Interface edits in a minibinder against a PadR-family protein

The binder covers a surface of the PadR transcription regulator N-terminal domain-containing protein that runs from a group of helices to a pair of strands and their connecting loop. All structures and binding effects described here are computed, and none is measured.

Target sequence: MTREHTSSSEYAEQLATQLRKGFLAYCVLKTCSHEPKYTSDIITQLRDAELVVVEGTIYPLLSRLQKDGLLSHEWQESEHGPPRKYYKTTDFGDEVVTQVGKKIAALTATMKKL

Starting binder sequence: ENWLERIKRELEEFFRNGATDEELNEIVKENADEIDGFEKYARKNGTEEERRLIEDFLRKQEKLLN

The predicted pose of the binder on its target:
């Protein structure tokens, strides 16, 4: 254990955590851009795509994306269970997904030149 | 026990048991649709106590995001 610095593993994890935070909103929007998704489906799809998600952050993130006009929601009633909330991107949200996708591609191209 | 009574009890127990980050994540993982349903119920037809319960739960999550 160093006296003044974190270990390389700890520092790498700190950087990776920051990268994931900046990427999470895009991933949520992307999952909703092709077809409407229930909240549970969004969580499952992010987990299946191996994005590290702290499940306790999904609701405030969805709320912010809705407030900012990137997502809308509808309700599906259920005979025997809870009504289910599902999300889809708005037209504005679709434009944002497309533009962020291009920015990610540009980052990937930069990485290739290093 | 219907889904509404169950999720209400789970949220009450969450706060009674110390409201840890690990418990928060597990409850969301297992109950996302029920939490959505409880919020809808609480805002439309719930008691003030039930509205506070869900608001406190969601506020807890805001702290994790920030």
């Amino acid at each position: 254990m160093t006296r003044e610095h974190t270990s390389s593993s700890e520092y790498a994890e700190q950087l990776a955590t920051q990268l994931r935070k900046g990427f999470l909103a895009y991933c949520v929007l992307k999952t909703c851009s092709h077809e409407p998704k229930y909240t549970s489906d969004i969580i499952t799809q992010l987990r299946d795509a191996e994005l590290v998600v702290v499940e306790g952050t999904i609701y405030p993130l969805l709320s912010r994306l809705q407030k900012d006009g990137l997502l809308s929601h509808e309700w599906q009633e259920s005979e025997h269970g809870p009504p289910r909330k599902y999300y889809k991107t708005t037209d504005f949200g679709d434009e944002v997904v497309t533009q962020v996708g291009k920015k990610i591609a540009a980052l990937t191209a930069t990485m290739k030149k290093l | 026990e219907n889904w509404l009574e169950r999720i209400k009890r789970e949220l009450e127990e969450f706060f009674r048991n110390g409201a840890t980050d690990e418990e928060l994540n597990e409850i969301v993982k297992e109950n996302a649709d029920e939490i959505d349903g409880f919020e809808k119920y609480a805002r439309k037809n719930g008691t003030e106590e039930e509205r506070r319960l869900i608001e406190d739960f969601l506020r807890k999550q805001e702290k994790l995001l920030n």

The 66-residue binder rests mainly on its second helix, which crosses target Gly56, Tyr59, Thr39 and Trp75. Its first helix meets the target loop at Pro82, and its third lies over target Pro60. Each step edits the binder and is compared with the parent, the best design so far. Edits carry forward only when a variant becomes the parent.

Following Trp3Val, Asp33Tyr and Gln61Asn, predicted binding is greatly reduced. The variant cannot be placed reliably, so its contacts are unknown. In the parent, Trp3 covers target Gly81 to Pro83, Asp33 bonds to target Ser40 and Arg84, and Gln61 rests on target Gly56, Tyr59 and Pro60. The edits plausibly disturb all these patches.

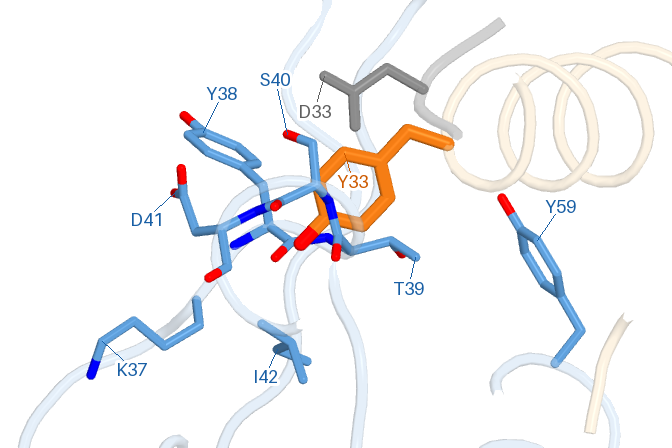
Asp33Tyr overlaid on the parent's pose near target Thr39, Ser40 and Tyr59, with the old side chain gray, the new one orange and target residues blue. Here and below, any dashes link polar atoms that lie close in one sampled model; the text counts only contacts that most of the models share.

Trp3Lys, Asp36Leu and Leu58Val give what is predicted to be a worse binder. On the target loop, Lys3 reaches only Pro82. Leu36 cannot keep aspartate's hydrogen bond to target Thr39, and the shorter Val58 falls away from target Tyr59. Any of these losses may contribute.

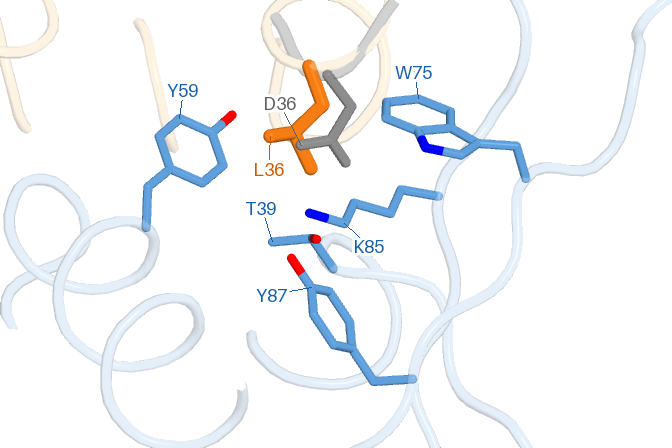
Asp36Leu beside target Thr39, Tyr59, Trp75 and Lys85.

Leu24Phe, Lys29Gly and Ala32Leu are expected to weaken the complex severely. Phe24 only grazes target Gly56, and Gly29 gives up packing against target Arg47 and Glu55. Leu32 still meets target Thr39 and Ser40, but their hydrogen bonds to binder Asp36 and Asp33 disappear, suggesting that its bulk disturbs the fit.

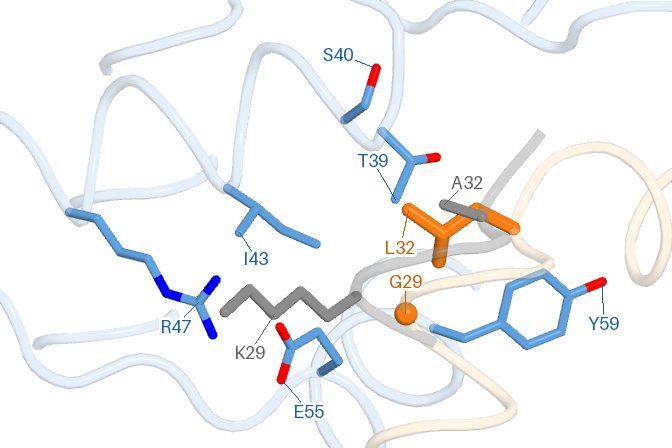
Ala32Leu and Lys29Gly near target Thr39, Ser40, Arg47 and Glu55.

After Lys29Leu and Leu58Pro, modelled binding is reduced. Leu29 removes a positive charge near target Arg47, but also stops packing there, retaining only target Glu55. Pro58 loses target Tyr59 and, lacking a backbone amide hydrogen, may distort the third helix.

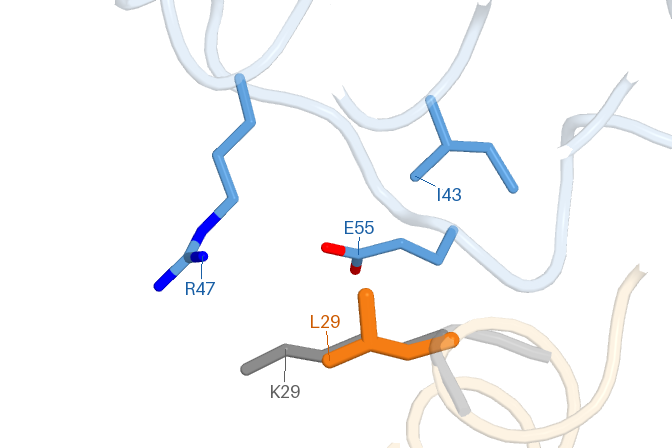
Lys29Leu near target Ile43, Arg47 and Glu55.

Lys40Leu with Leu64Arg is computed to be a roughly neutral change, and the parent stays. Leu40 loses the salt bridge to target Glu77 but still lies against target Trp75 and Pro83, suggesting that nonpolar packing matters more here than charge. Binder Arg64 only brushes target Gly56, where leucine packs in the parent.

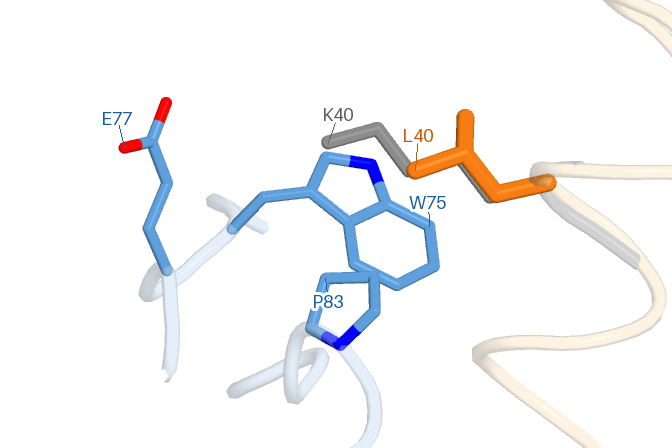
Lys40Leu beside target Trp75, Glu77 and Pro83.

Lys29Arg, Lys40Arg and Arg43Lys are expected to strengthen the complex, and this variant becomes the parent. Arg29 gains a salt bridge to target Glu55, although it remains near the like charge of target Arg47. Arg40 keeps lysine's partners, and binder position 43 makes no lasting contact before or after. The new bridge, suited to arginine's broad charged group, is a plausible cause, but the step does not isolate it.

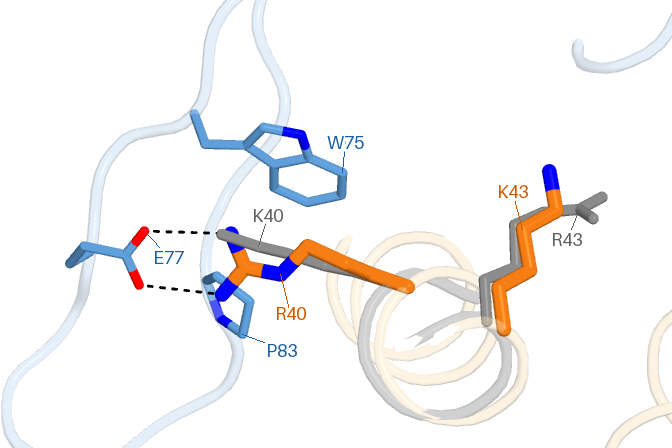
Lys40Arg and Arg43Lys with target Trp75, Glu77 and Pro83.

Following Val28Glu, Arg29Gln and Glu62Ala, predicted binding falls sharply. Neutral Gln29 loses the salt bridge to target Glu55. Glu28 stays on target Tyr59 and adds a hydrogen bond to the target Gly56 backbone, but burying a charge in valine's place is probably costly. Ala62 retains contact with target Pro60.

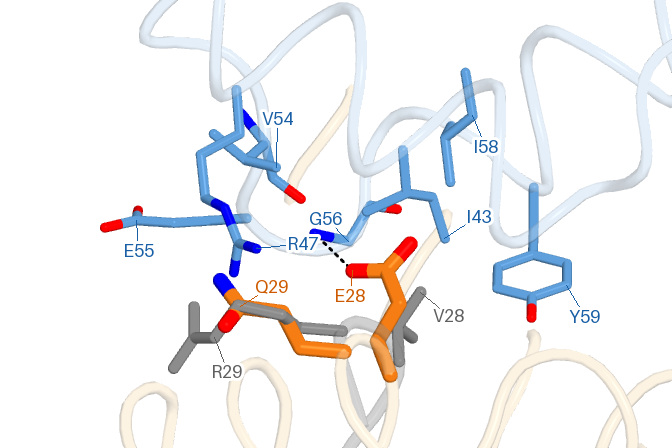
Val28Glu and Arg29Gln near target Arg47, Glu55, Gly56 and Tyr59.

Trp3Leu and Ile35Tyr yield a binder modelled as worse. Leu3 touches only target Pro82, losing the indole's wider coverage of the loop and the hydrogen bond to the target Gly81 backbone. Tyr35 meets target Tyr59 as isoleucine does, but binder Leu58 loses that ring, perhaps through crowding.

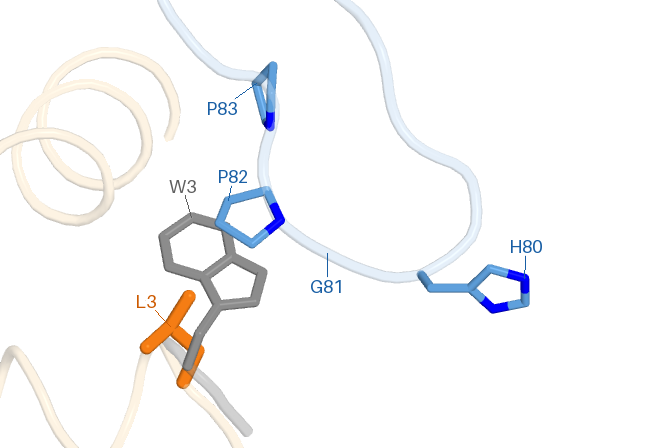
Trp3Leu beside target Gly81, Pro82 and Pro83.

Asp33Asn, Asp36Tyr and Arg40Glu are expected to weaken the complex greatly. Asn33 loses the salt bridge to target Arg84, while Glu40 loses target Glu77 and Pro83 and may be repelled by the former. Tyr36 keeps a hydrogen bond to target Thr39 and adds one to target Tyr87, which apparently does not compensate.

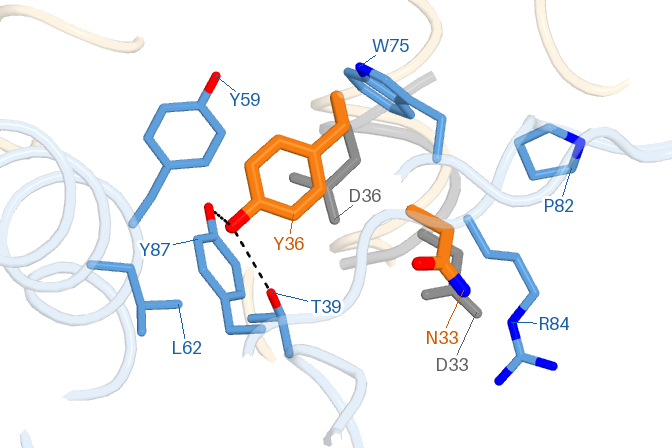
Asp36Tyr and Asp33Asn among target Thr39, Tyr59, Arg84 and Tyr87.

With Glu34Leu and Gln61Lys, computed binding is much reduced. Leu34 preserves contact with target Pro82, whereas Lys61 keeps target Tyr59 but leaves Gly56 and Pro60. A charged amine may suit the start of this target helix less well than glutamine's neutral amide.

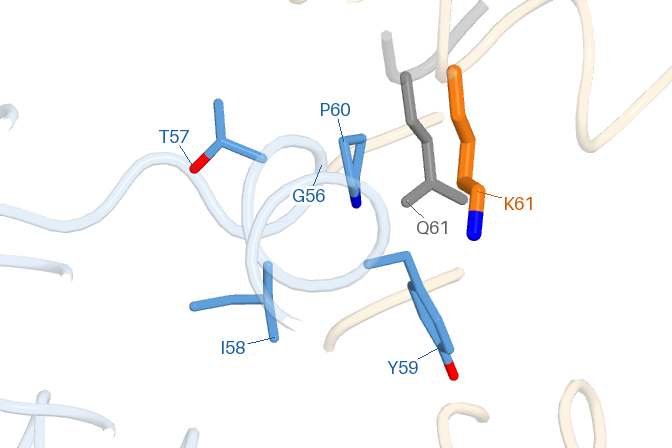
Gln61Lys near target Gly56, Tyr59 and Pro60.

Asn2Ser and Tyr41Glu give a binder predicted to be better, and both carry forward. Neither position contacts the target steadily, before or after. Elsewhere, binder Asp33 regains its hydrogen bond to target Ser40 and binder Gln61 bonds to the target Glu55 backbone, while binder Asp36 loses target Tyr59. The contacts offer no direct explanation.

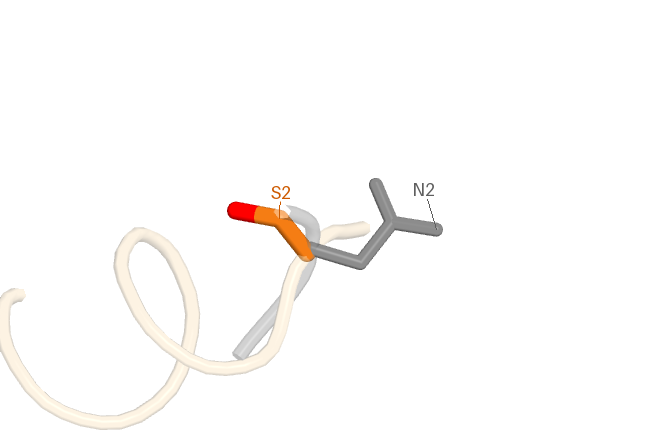
Asn2Ser, with no target residue close enough to be drawn.

Ala32Gly, Glu34Lys and Leu58Ile are expected to leave the complex far weaker. Gly32 keeps the backbone hydrogen bond to target Tyr59 but lacks the methyl group that rests on target Thr39 and Ser40, and it may loosen the helix. Ile58 makes no stable target contact, and Lys34 still meets target Pro82.

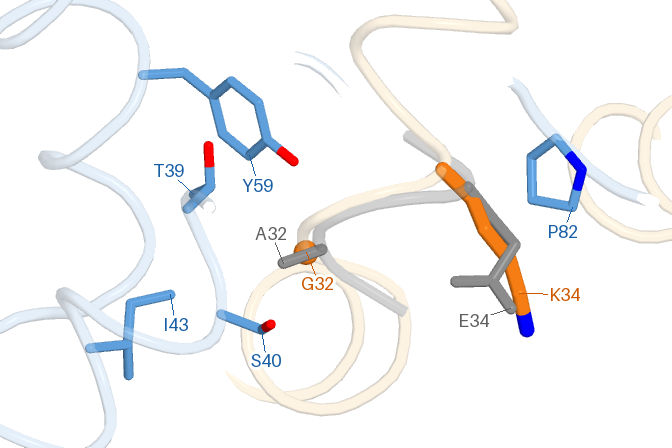
Ala32Gly and Glu34Lys near target Thr39, Ser40, Tyr59 and Pro82.

Following Ala32Glu and Leu64His, modelled binding drops steeply. Glu32 forms a hydrogen bond to target Thr39 but loses alanine's packing on target Ser40 and backbone bond to target Tyr59. His64 leaves target Gly56. Together with the leucine and glycine variants, this suggests that binder position 32 has an alanine-sized space.

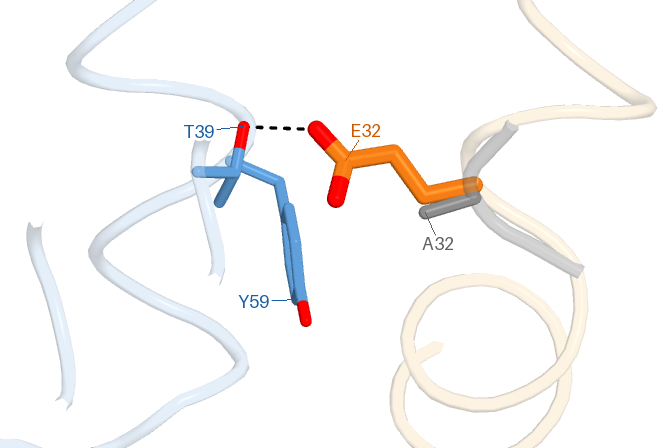
Ala32Glu near target Thr39 and Tyr59, with the parent overlaid on the new pose.

Leu24Ile, Arg29Met and Leu64Arg produce a binder computed to be worse. Met29 still lies against target Arg47 but cannot form a salt bridge with target Glu55, and Ile24 only skims target Gly56. Binder Arg64 keeps the Gly56 contact and also appears in the earlier neutral variant, so the other edits are likelier causes.

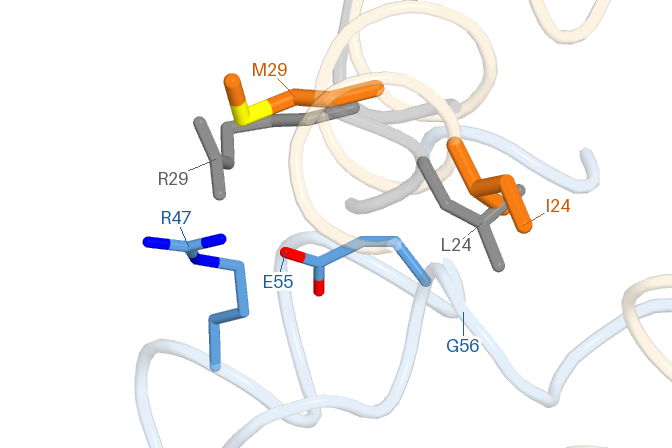
Arg29Met and Leu24Ile near target Arg47, Glu55 and Gly56.

Leu11Ile, Glu23Arg and Arg40Phe are expected to strengthen the complex, and this variant becomes the parent. Phe40 gives up the salt bridge to target Glu77 but keeps target Trp75 and Pro83, whose rings suit an aromatic partner. Binder positions 11 and 23 remain without steady target contacts. Binder Glu39 gains a salt bridge to target Lys85, and binder Asp36 and Gln61 gain hydrogen bonds to target Tyr59 and the Gly56 backbone, respectively, so the benefit may be distributed.

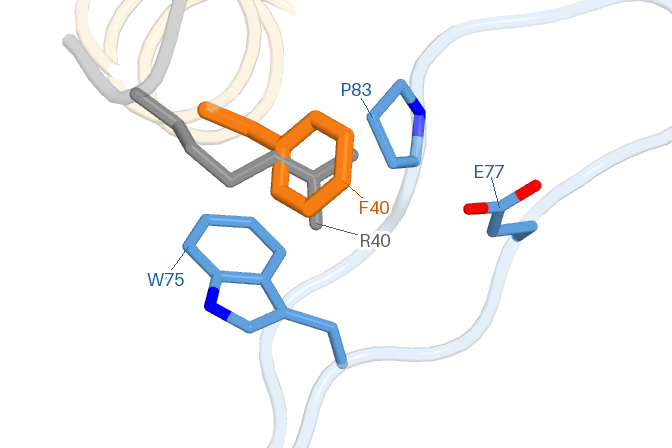
Arg40Phe beside target Trp75, Glu77 and Pro83.

After Asn25Arg and Asp36Ser, predicted binding is greatly reduced. Arg25 reaches target Val53 but loses asparagine's hydrogen bond to the target Gly56 backbone. Ser36 retains only target Trp75, with no bond to target Thr39 or Tyr59. Both sites appear to need a polar group at the proper reach.

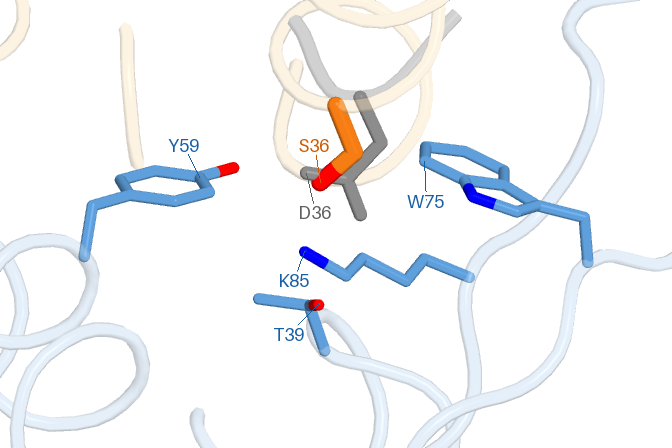
Asp36Ser beside target Thr39, Tyr59, Trp75 and Lys85.

Phe40Trp, Leu65Gln and Asn66Gln make a binder modelled as far worse. Trp40 keeps phenylalanine's partners. Polar Gln65 meets target Thr57 and Pro60 but leaves target Leu61 and Arg64, and Gln66 loses the backbone hydrogen bond to target Lys21. A looser binder C-terminus is the likeliest reading, though a cost from the larger ring is not excluded.

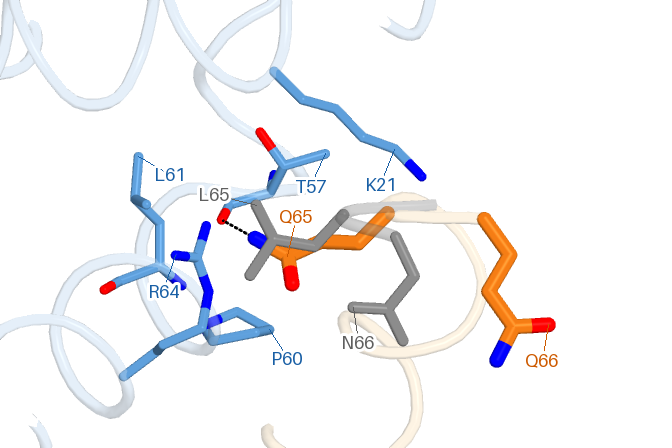
Leu65Gln and Asn66Gln near target Lys21, Pro60, Leu61 and Arg64.

Val28Leu, Asp36Leu and Gln61Val are expected to weaken the complex severely. Leu28 stays on target Tyr59 while shifting from target Glu55 to Gly56. Leu36 loses the hydrogen bonds to target Thr39 and Tyr59, and Val61 loses those to the target backbone at Gly56 and Thr57. Both still touch the target, suggesting that nonpolar contact cannot replace these bonds.

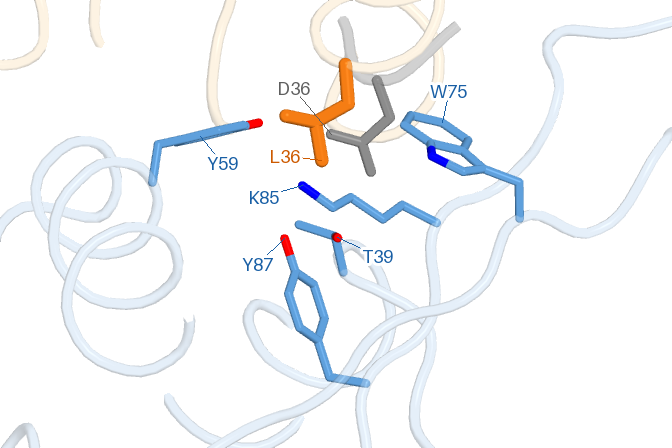
Asp36Leu among target Thr39, Tyr59, Trp75 and Lys85.

Following Gln61Tyr and Leu65Ser, computed binding is much reduced. Tyr61 lies over target Val54, Gly56 and Thr57 without glutamine's hydrogen bonds to the backbone. Ser65 loses target Pro60, Leu61 and Arg64 altogether, probably because it is too small and polar to cover them.

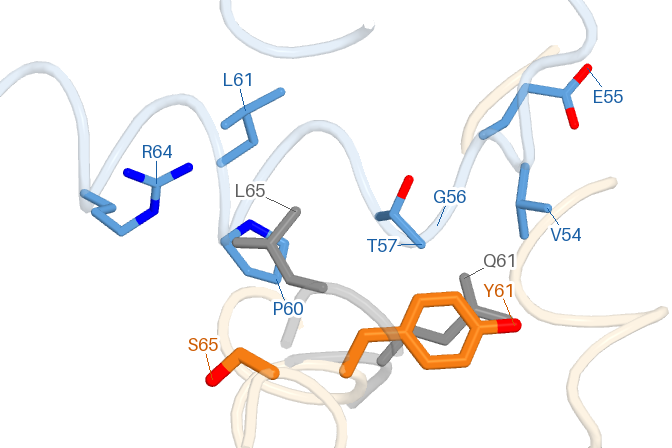
Gln61Tyr and Leu65Ser near target Gly56, Thr57, Pro60 and Arg64.

The best design overall carries Asn2Ser, Leu11Ile, Glu23Arg, Lys29Arg, Lys40Phe (by way of arginine), Tyr41Glu and Arg43Lys. It is predicted to bind far better than the starting design, and its interface is modelled with confidence.

Final binder sequence: ESWLERIKREIEEFFRNGATDERLNEIVRENADEIDGFEFEAKKNGTEEERRLIEDFLRKQEKLLN

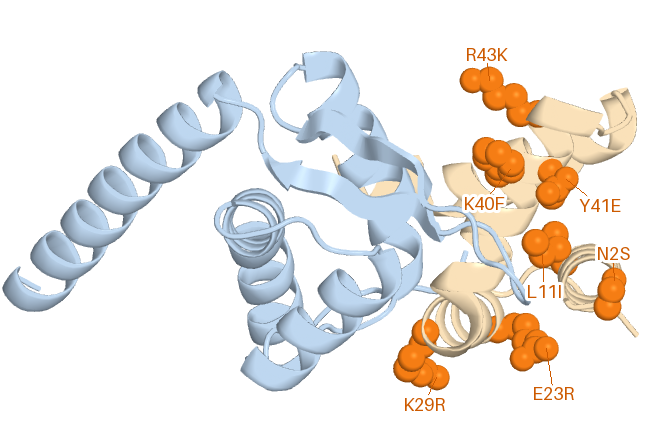
The final complex, with the target pale blue, the binder pale orange and side chains that differ from the start as orange spheres.

Because every step combines edits, preferences at single positions are inferences. The predictions favor precisely placed polar groups: binder Asn25 and Gln61 at the target backbone around Gly56, binder Asp33 at target Ser40 and Arg84, and binder Asp36 at target Thr39 and Tyr59. Binder Arg29 and Glu39 complement the charges of target Glu55 and Lys85.

For packing, they favor Trp3 across the target's proline loop, a small alanine at binder position 32, and aliphatic Val28, Ile35 and Leu58 around target Tyr59, with Leu65 over target Pro60. Binder position 40 should cover target Trp75 and Pro83, as phenylalanine does, and need not be charged. The predictions disfavor acidic residues at binder positions 28, 32 and 40, glycine or proline in the contacting helices, smaller replacements for Trp3, polar replacements for Leu65, and trading a well-placed hydrogen bond for bulk or hydrophobicity.